# Side-chain replacements in a minibinder against an HTH marR-type protein

The target is an HTH marR-type domain-containing protein from Actinomycetes.

Target sequence: MTSAAEPNTAPTDAQLAFVEDYALVLEQMGLVRMVGRTVGWLLVCDPPEQTFNQITEALQASKGSISGALKTLTTMRWVDKTSKPGDRRDYYYIRPGILPELTRQQSGIYDSLTAVTARGLALFDDPEGGDAARIRDTHGFFAWMGKELPALIDRWEAEHGGGAR

Starting binder: GRSIREELVDALPSRSSFRRFARRILREMLRNNTVDPQLLSNLMFLYWLFGLKQLARAVQAVAAGDAETAEAALEADEAEEEEEER

Folding the sequences together gives this model.
């Protein structure tokens, strides 16, 4: 069985500069540098689906570090795997609309934090009193975020054509 | 202008409650050898909002199946919290 290998365009210097800059910004958020470099490459690579070896070669990185980065990314579903007919290799890519999707998913964690902090507020005899102010404010913020994040993403999608693209 | 992250961090009343909660959750995942993709992804964004780099590293290690690195990151976060509270 012969499969047509898609041409892989080697990274340009400008693409690699972007990858490093993006990885540095994400590292400030706590992303491991190679995780950020891998995401950055998958955002600008051609073709958009890359094999493990293509990523390793483009980033000139060790197989171990790319393997760890891809495991992190696929486990969190920030990067997906797919296959092509007649080709035994896994291909990695970023779904269109990934950032709005991930941001909308955050409502679930805010709902959980809202529930937990409601239990914290219940520890106080007077939940409207001054001693409860810190937990009351924390609970109120989580509840507010859980309501507002989906609405914010709805506005983004309305302005930019929605997730079909 | 200030970034959305900076605005949210300033508005939140307690980083330390998130920090302790997060360490407990991640240790339970390690202990139970369980992985929840959506929870890990959500924790990454939440730790980003609070600037908790060691916890973000712990999440990534849990996602990679690297328990040793995950525990080292959790210990580093505990040490950083103790320094901040002095």
């Amino acid at each position: 069985m012969t499969s047509a290998a898609e041409p892989n365009t080697a990274p340009t210097d400008a693409q690699l500069a972007f990858v490093e800059d993006y990885a540095l910004v994400l590292e400030q958020m706590g992303l491991v540098r190679m995780v950020g470099r891998t995401v950055g490459w998958l955002l600008v690579c051609d073709p958009p689906e890359q094999t493990f070896n293509q990523i390793t070669e483009a980033l000139q990185a060790s197989k171990g570090s790319i393997s760890g980065a891809l495991k992190t990314l696929t486990t969190m579903r920030w990067v997906d795997k797919t296959s092509k007919p007649g080709d035994r290799r896994d291909y990695y890519y970023i779904r269109p609309g990934i950032l709005p999707e991930l941001t909308r998913q955050q409502s679930g964690i805010y709902d959980s934090l809202t529930a937990v902090t409601a239990r914290g507020l219940a520890l106080f005899d007077d939940p409207e009193g001054g001693d409860a102010a810190r937990i009351r404010d924390t609970h109120g913020f989580f509840a507010w975020m859980g309501k507002e994040l989906p609405a914010l993403i709805d506005r983004w999608e309305a302005e930019h054509g929605g997730g079909a693209r | 202008g200030r970034s959305i992250r900076e605005e949210l961090v300033d508005a939140l009343p307690s980083r330390s409650s998130f920090r302790r909660f997060a360490r407990r959750i991640l240790r339970e995942m390690l202990r139970n050898n369980t992985v929840d993709p959506q929870l890990l992804s959500n924790l990454m964004f939440l730790y980003w909002l609070f600037g908790l780099k060691q916890l973000a590293r712990a999440v990534q290690a849990v996602a990679a199946g690297d328990a040793e690195t995950a525990e080292a990151a959790l210990e580093a976060d505990e040490a950083e919290e103790e320094e901040e509270e002095r």

Every structure and outcome here is a computed prediction, and none has been checked by experiment.

Variant 1. If I had to sum up L49F+A63W in a word, the prediction would be worse, and by a wide margin. In the parent, meaning the best design so far, binder Leu49 grazes target Tyr110, while binder Ala63 sits against target Thr72 and Thr75 and hydrogen-bonds to the latter through its backbone. The variant finds no reliable binding position. An indole may not fit where a methyl group sits so close, though either replacement could be responsible. The parent stays.

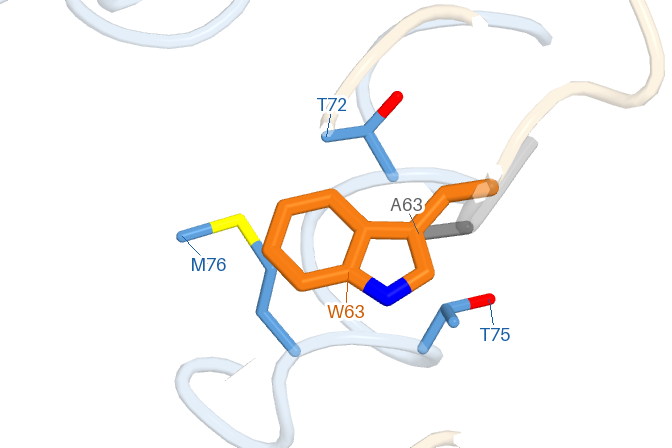
A63W beside target Thr72, Thr75 and Met76, with the old side chain in gray, the new one in orange and target residues in blue. Throughout, dashed lines are the polar contacts of just the one model drawn; the text counts only contacts that most of the models share.

Variant 2. The change is N42D+Q60S, and the binder's predicted hold on the target is looser. Binder Asn42 rests on target Gln105 and Ile109. Binder Gln60 hydrogen-bonds to the backbone of target Gly30 and Val32 and lies against Leu31, Val32 and Thr72. Serine is probably too short to reach that loop, but the variant cannot be placed with enough certainty to tell. Neither replacement is kept.

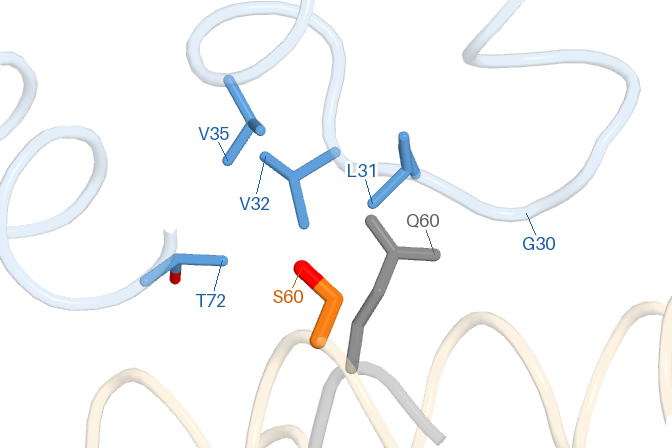
Q60S with target Gly30, Leu31, Val32 and Thr72.

Variant 3. Here is the call for W48I+T69A: predicted binding is up. Binder residue 48, on helix 3, meets target Met29 as either tryptophan or isoleucine, and binder residue 69 makes no lasting contact in either form. A compact aliphatic group may sit more comfortably against the methionine, although the contacts do not settle it. This becomes the parent.

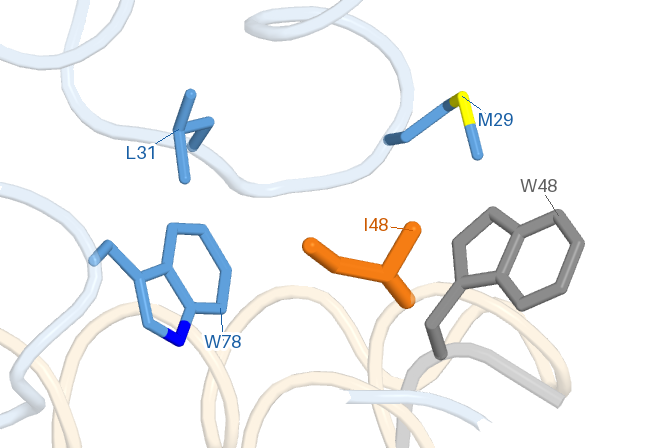
W48I near target Met29, Leu31 and Trp78.

Variant 4. With I48W+A64S, the modelled interaction is undermined. The restored tryptophan still touches target Met29, and binder Ser64 leans on target Lys71, which the alanine only brushes. The result fits a preference for isoleucine at 48, but the serine may carry its own cost. The parent is retained.

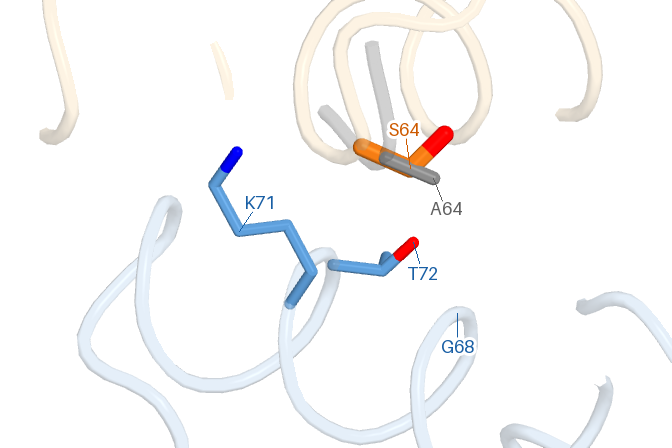
A64S beside target Gly68, Lys71 and Thr72.

Variant 5. The binder is changed by F50S+A64D, and what follows for predicted binding is severe impairment. No dependable complex emerges, so the pair is dropped. Binder Phe50 has no persistent target partner, but it may support the binder's own fold. Binder Ala64 lies close to target Gly68, Lys71 and Thr72, where a carboxylate could be crowded or poorly hydrated despite the nearby lysine.

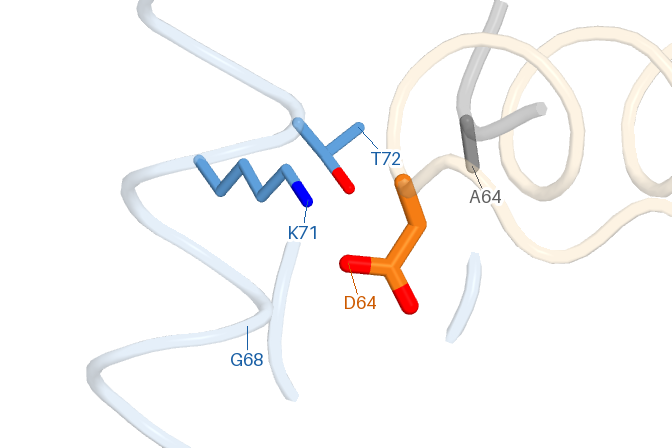
A64D with target Gly68, Lys71 and Thr72.

Variant 6. Summed up briefly, L46H+F50W is predicted to be much worse. In the parent, binder Leu46 lies against target Tyr110, whereas the variant has no convincing docked arrangement. Histidine brings polar atoms to a hydrophobic contact, and tryptophan at 50 may strain the binder's internal packing. I cannot separate those effects, and neither replacement goes forward.

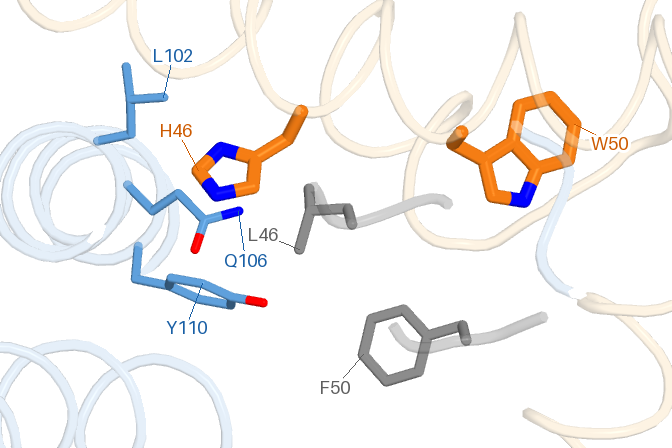
L46H+F50W laid onto the parent's pose, with target Leu102, Gln106 and Tyr110.

Variant 7. The change is S41N+N42D, and the computed hold on the target is tighter. Binder Asn41 keeps the serine's hydrogen bond to target Trp78, adds one to the backbone of Met76, and touches Met76 and Leu102. Binder Asp42 stays on target Ile109 and trades contact with Gln106 for a hydrogen bond to Gln105.

The whole binder also shifts. Its Val9 and Leu12 reach target Ser112 and Leu113 respectively, and its Asp10 forms a salt bridge with target Arg119. In exchange, binder Met44 and Phe45 leave target Trp78, and Phe45 also leaves target Leu102. The gains apparently outweigh the losses, and this becomes the parent. Since Asp42 is accommodated here, Q60S looks the likelier cause of the decline in variant 2.

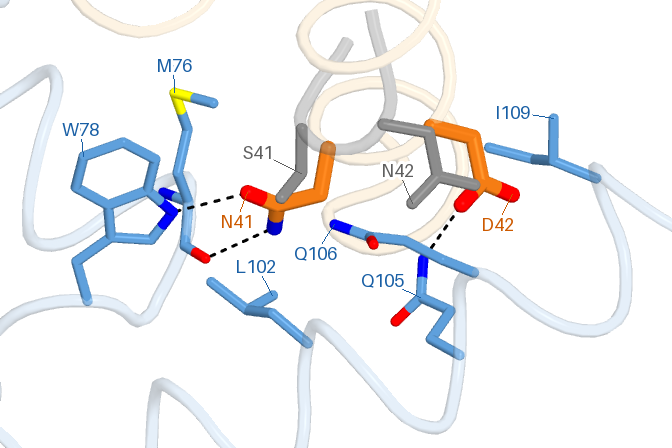
S41N+N42D among target Met76, Trp78, Leu102, Gln105 and Ile109.

Variant 8. The call for F45L is that predicted binding is down. Binder Phe45 spans target Gln106, Ile109 and Tyr110, while leucine keeps the first two and loses the tyrosine. As this replacement comes alone, it suggests that the ring's reach or aromatic character matters along this target helix. Phe45 stays.

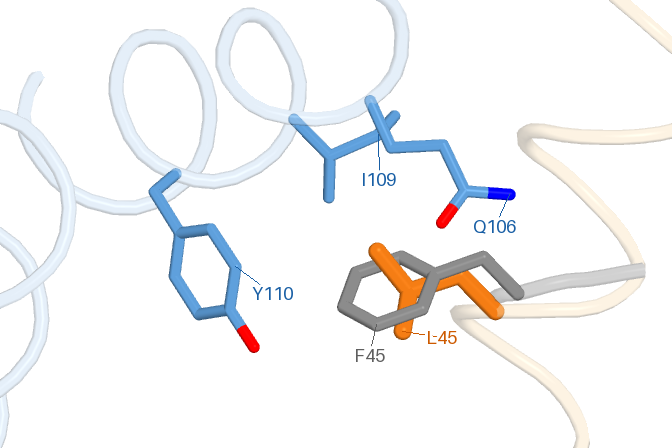
F45L against target Gln106, Ile109 and Tyr110.

Variant 9. Owing to I48T+Q60H, the interaction is predicted to weaken. Binder Thr48 exchanges packing against target Met29 for a hydrogen bond to its backbone. Binder His60 keeps the glutamine's packing partners but loses the bonds to the backbone of target Gly30 and Val32, and binder Lys53 lets go of target Gln28. A rigid imidazole probably cannot position its polar atoms as the flexible amide does. The parent is unchanged.

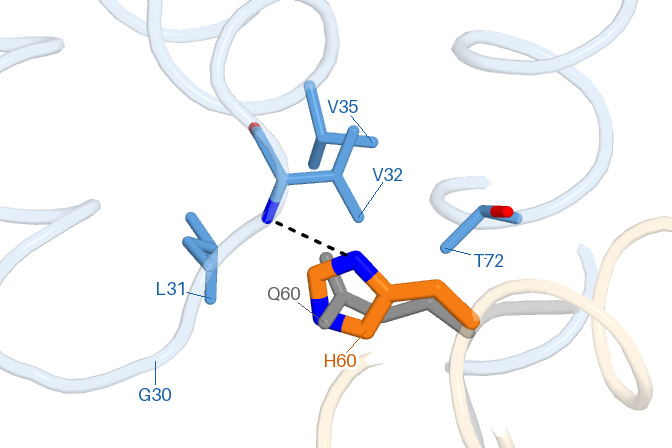
Q60H beside target Gly30, Leu31, Val32 and Thr72.

Variant 10. The binder takes K53N+Q60M, and a large impairment of modelled binding follows. Binder Lys53 hydrogen-bonds to the backbone of target Gln28 and lies along Gln28 and Gly30, which the shorter asparagine scarcely reaches. Binder Met60 gains contact with target Val35 and Met76 but lacks the amide that bonds to the loop. Extra hydrophobic contact seems a poor trade for the hydrogen bonds lost at the two positions, and both replacements are discarded.

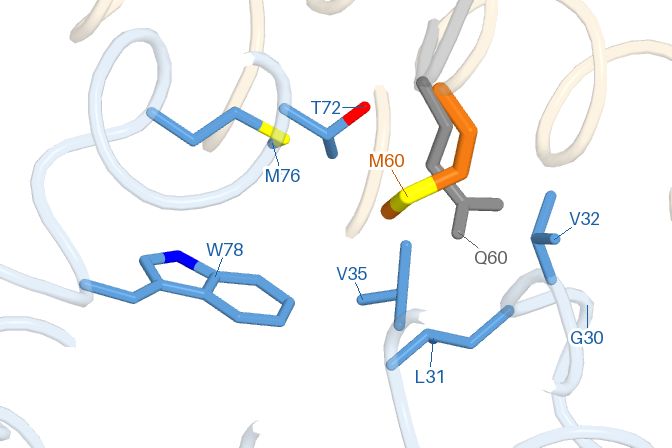
Q60M among target Gly30, Leu31, Val32, Val35, Thr72 and Met76.

Variant 11. In a word, the prediction for N41Q is worse. Binder Gln41 still bonds to the backbone of target Met76, but its other hydrogen bond moves from target Trp78 to Gln105. Binder Leu40 and Asp42 lose packing against target Met76 and Gln105 respectively, and binder Lys53 loses its bond to target Gln28. One extra methylene appears enough to disturb the wider fit, so Asn41 remains.

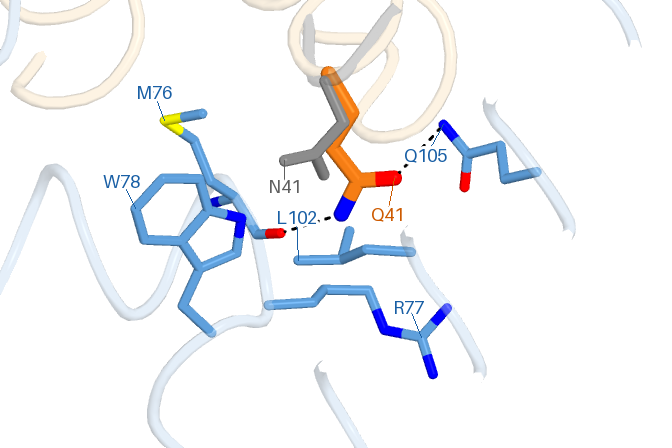
N41Q with target Met76, Trp78, Leu102 and Gln105.

Variant 12. The change is Q38T+Q60W, and the expected hold is looser. Binder residue 38 gives up target Gln105 for a hydrogen bond to Arg77. Binder Trp60 reaches target Met76 and Trp78 but makes none of the glutamine's hydrogen bonds. Meanwhile binder Met44 comes off target Leu31 and Met76, and binder Asn41 loses its packing against Met76, as though the indole displaces its neighbours. The parent stands.

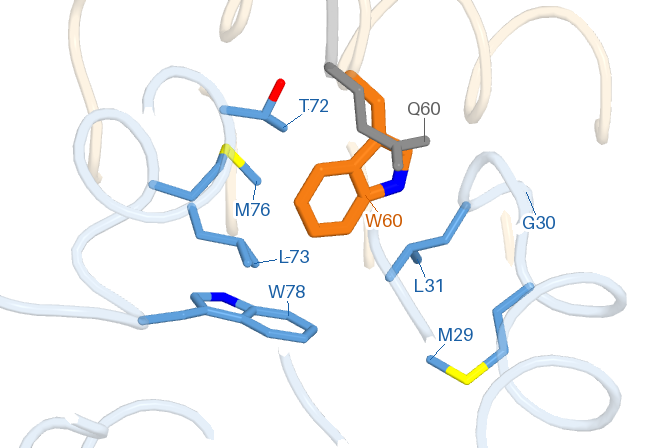
Q60W among target Gly30, Leu31, Thr72, Met76 and Trp78.

Variant 13. Here is the call for A70L: computed binding is up. Binder residue 70, on helix 5, has no sustained target contact before or after, though binder Arg57 now meets target Val32. Leucine might steady the binder's helices, but the contacts offer no direct explanation. The replacement is carried forward.

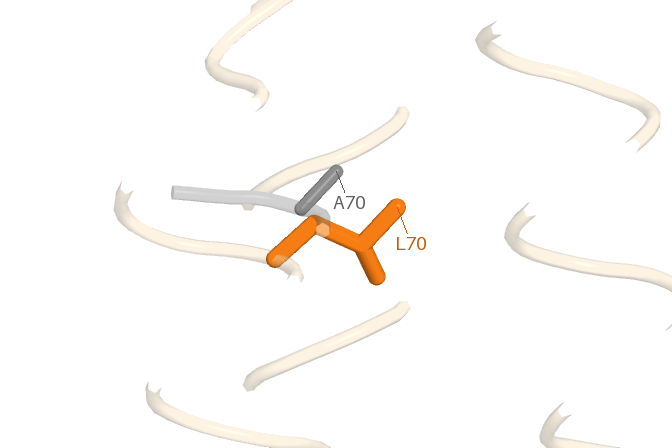
A70L, with no target residue close enough to be drawn.

Variant 14. With P37A+Y47A, the predicted interaction is reinforced. Binder Ala37 keeps the proline's contact with target Arg77 and adds Met76, while binder residue 47 has no regular target partner either way. On helix 1, binder Leu12 gains target Ser112 and binder Val9 loses target Val116. Removing proline may let helix 3 settle against the target, though Y47A could contribute through the fold. This is the new parent.

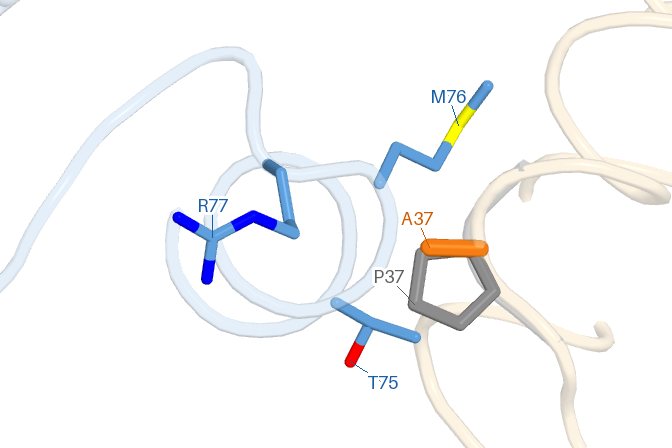
P37A beside target Thr75, Met76 and Arg77.

Variant 15. The binder is changed by Q38K, with essentially no net effect on predicted binding. Both residues lie against target Gln105 and hydrogen-bond to it through the binder's backbone. That bond needs no particular side-chain tip, which may explain the tolerance. The parent keeps Gln38.

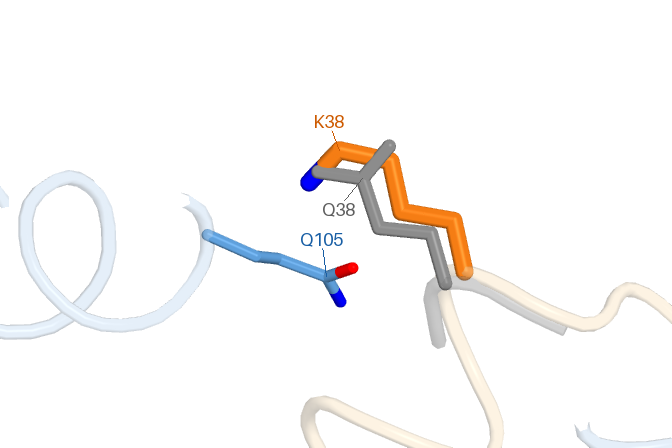
Q38K next to target Gln105.

Variant 16. If I had to sum up A37Y+Q60Y, the prediction would be far worse. Binder Tyr37 touches the same target residues as the alanine. Binder Tyr60 reaches target Met76 but forfeits the bonds to the Gly30 and Val32 backbone. Although binder Asp42 gains packing against target Gln105, binder Leu40 and Met44 lose target Met76 and Leu31 respectively. The resemblance to Trp60 points to position 60 without clearing Tyr37, and neither is kept.

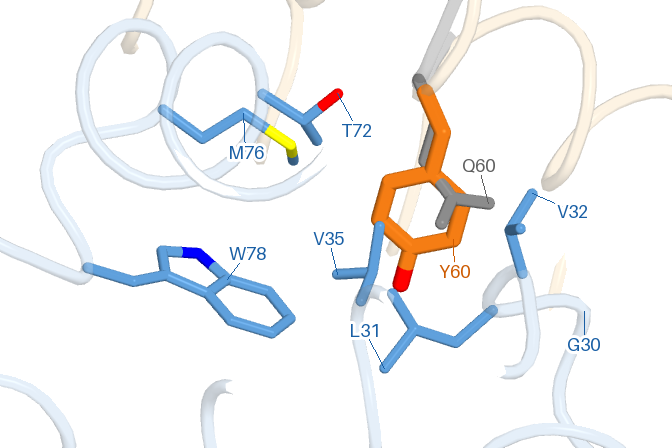
Q60Y among target Gly30, Leu31, Val32, Thr72 and Met76.

The best design overall is variant 14, which carries P37A+S41N+N42D+Y47A+W48I+T69A+A70L. It is predicted to bind far better than the start, and its interface is modelled with confidence.

Final binder: GRSIREELVDALPSRSSFRRFARRILREMLRNNTVDAQLLNDLMFLAILFGLKQLARAVQAVAAGDAEALEAALEADEAEEEEEER

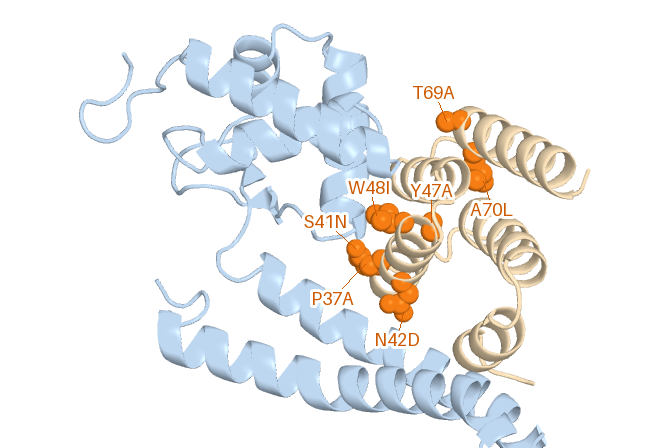
The whole final complex, with the target in pale blue, the binder in pale orange and side chains that differ from the start as orange spheres.

The predictions favor a binder whose helices 3 and 4 combine hydrophobic packing with well-placed hydrogen bonds. On helix 4, they favor Gln60 for the backbone of target Gly30 and Val32, a long Lys53 for target Gln28, and probably small residues at 63 and 64. On helix 3, they favor Asn41 bridging target Met76 and Trp78, together with Asp42 bonding to target Gln105. The binder's hydrophobic face includes Met44 against target Leu31, Met76 and Trp78, Phe45 and Leu46 against target Ile109, and a compact Ile48 against target Met29. Binder Val9, Asp10 and Leu12 extend the interface along target Ser112 to Arg119. Binder Leu70 helps from outside the interface, and Ala37 and Ala47 help as a pair.

The clearest things the predictions disfavor are lengthening binder Asn41 to glutamine and reducing Phe45 to leucine, each tested alone. Variants with polar residues at binder positions 46 or 48, or without Phe50, also fare worse, as does every variant that replaces Gln60. Those replacements always come with a second one, but the pattern argues against trading Gln60's hydrogen bonds to the target backbone for greater bulk.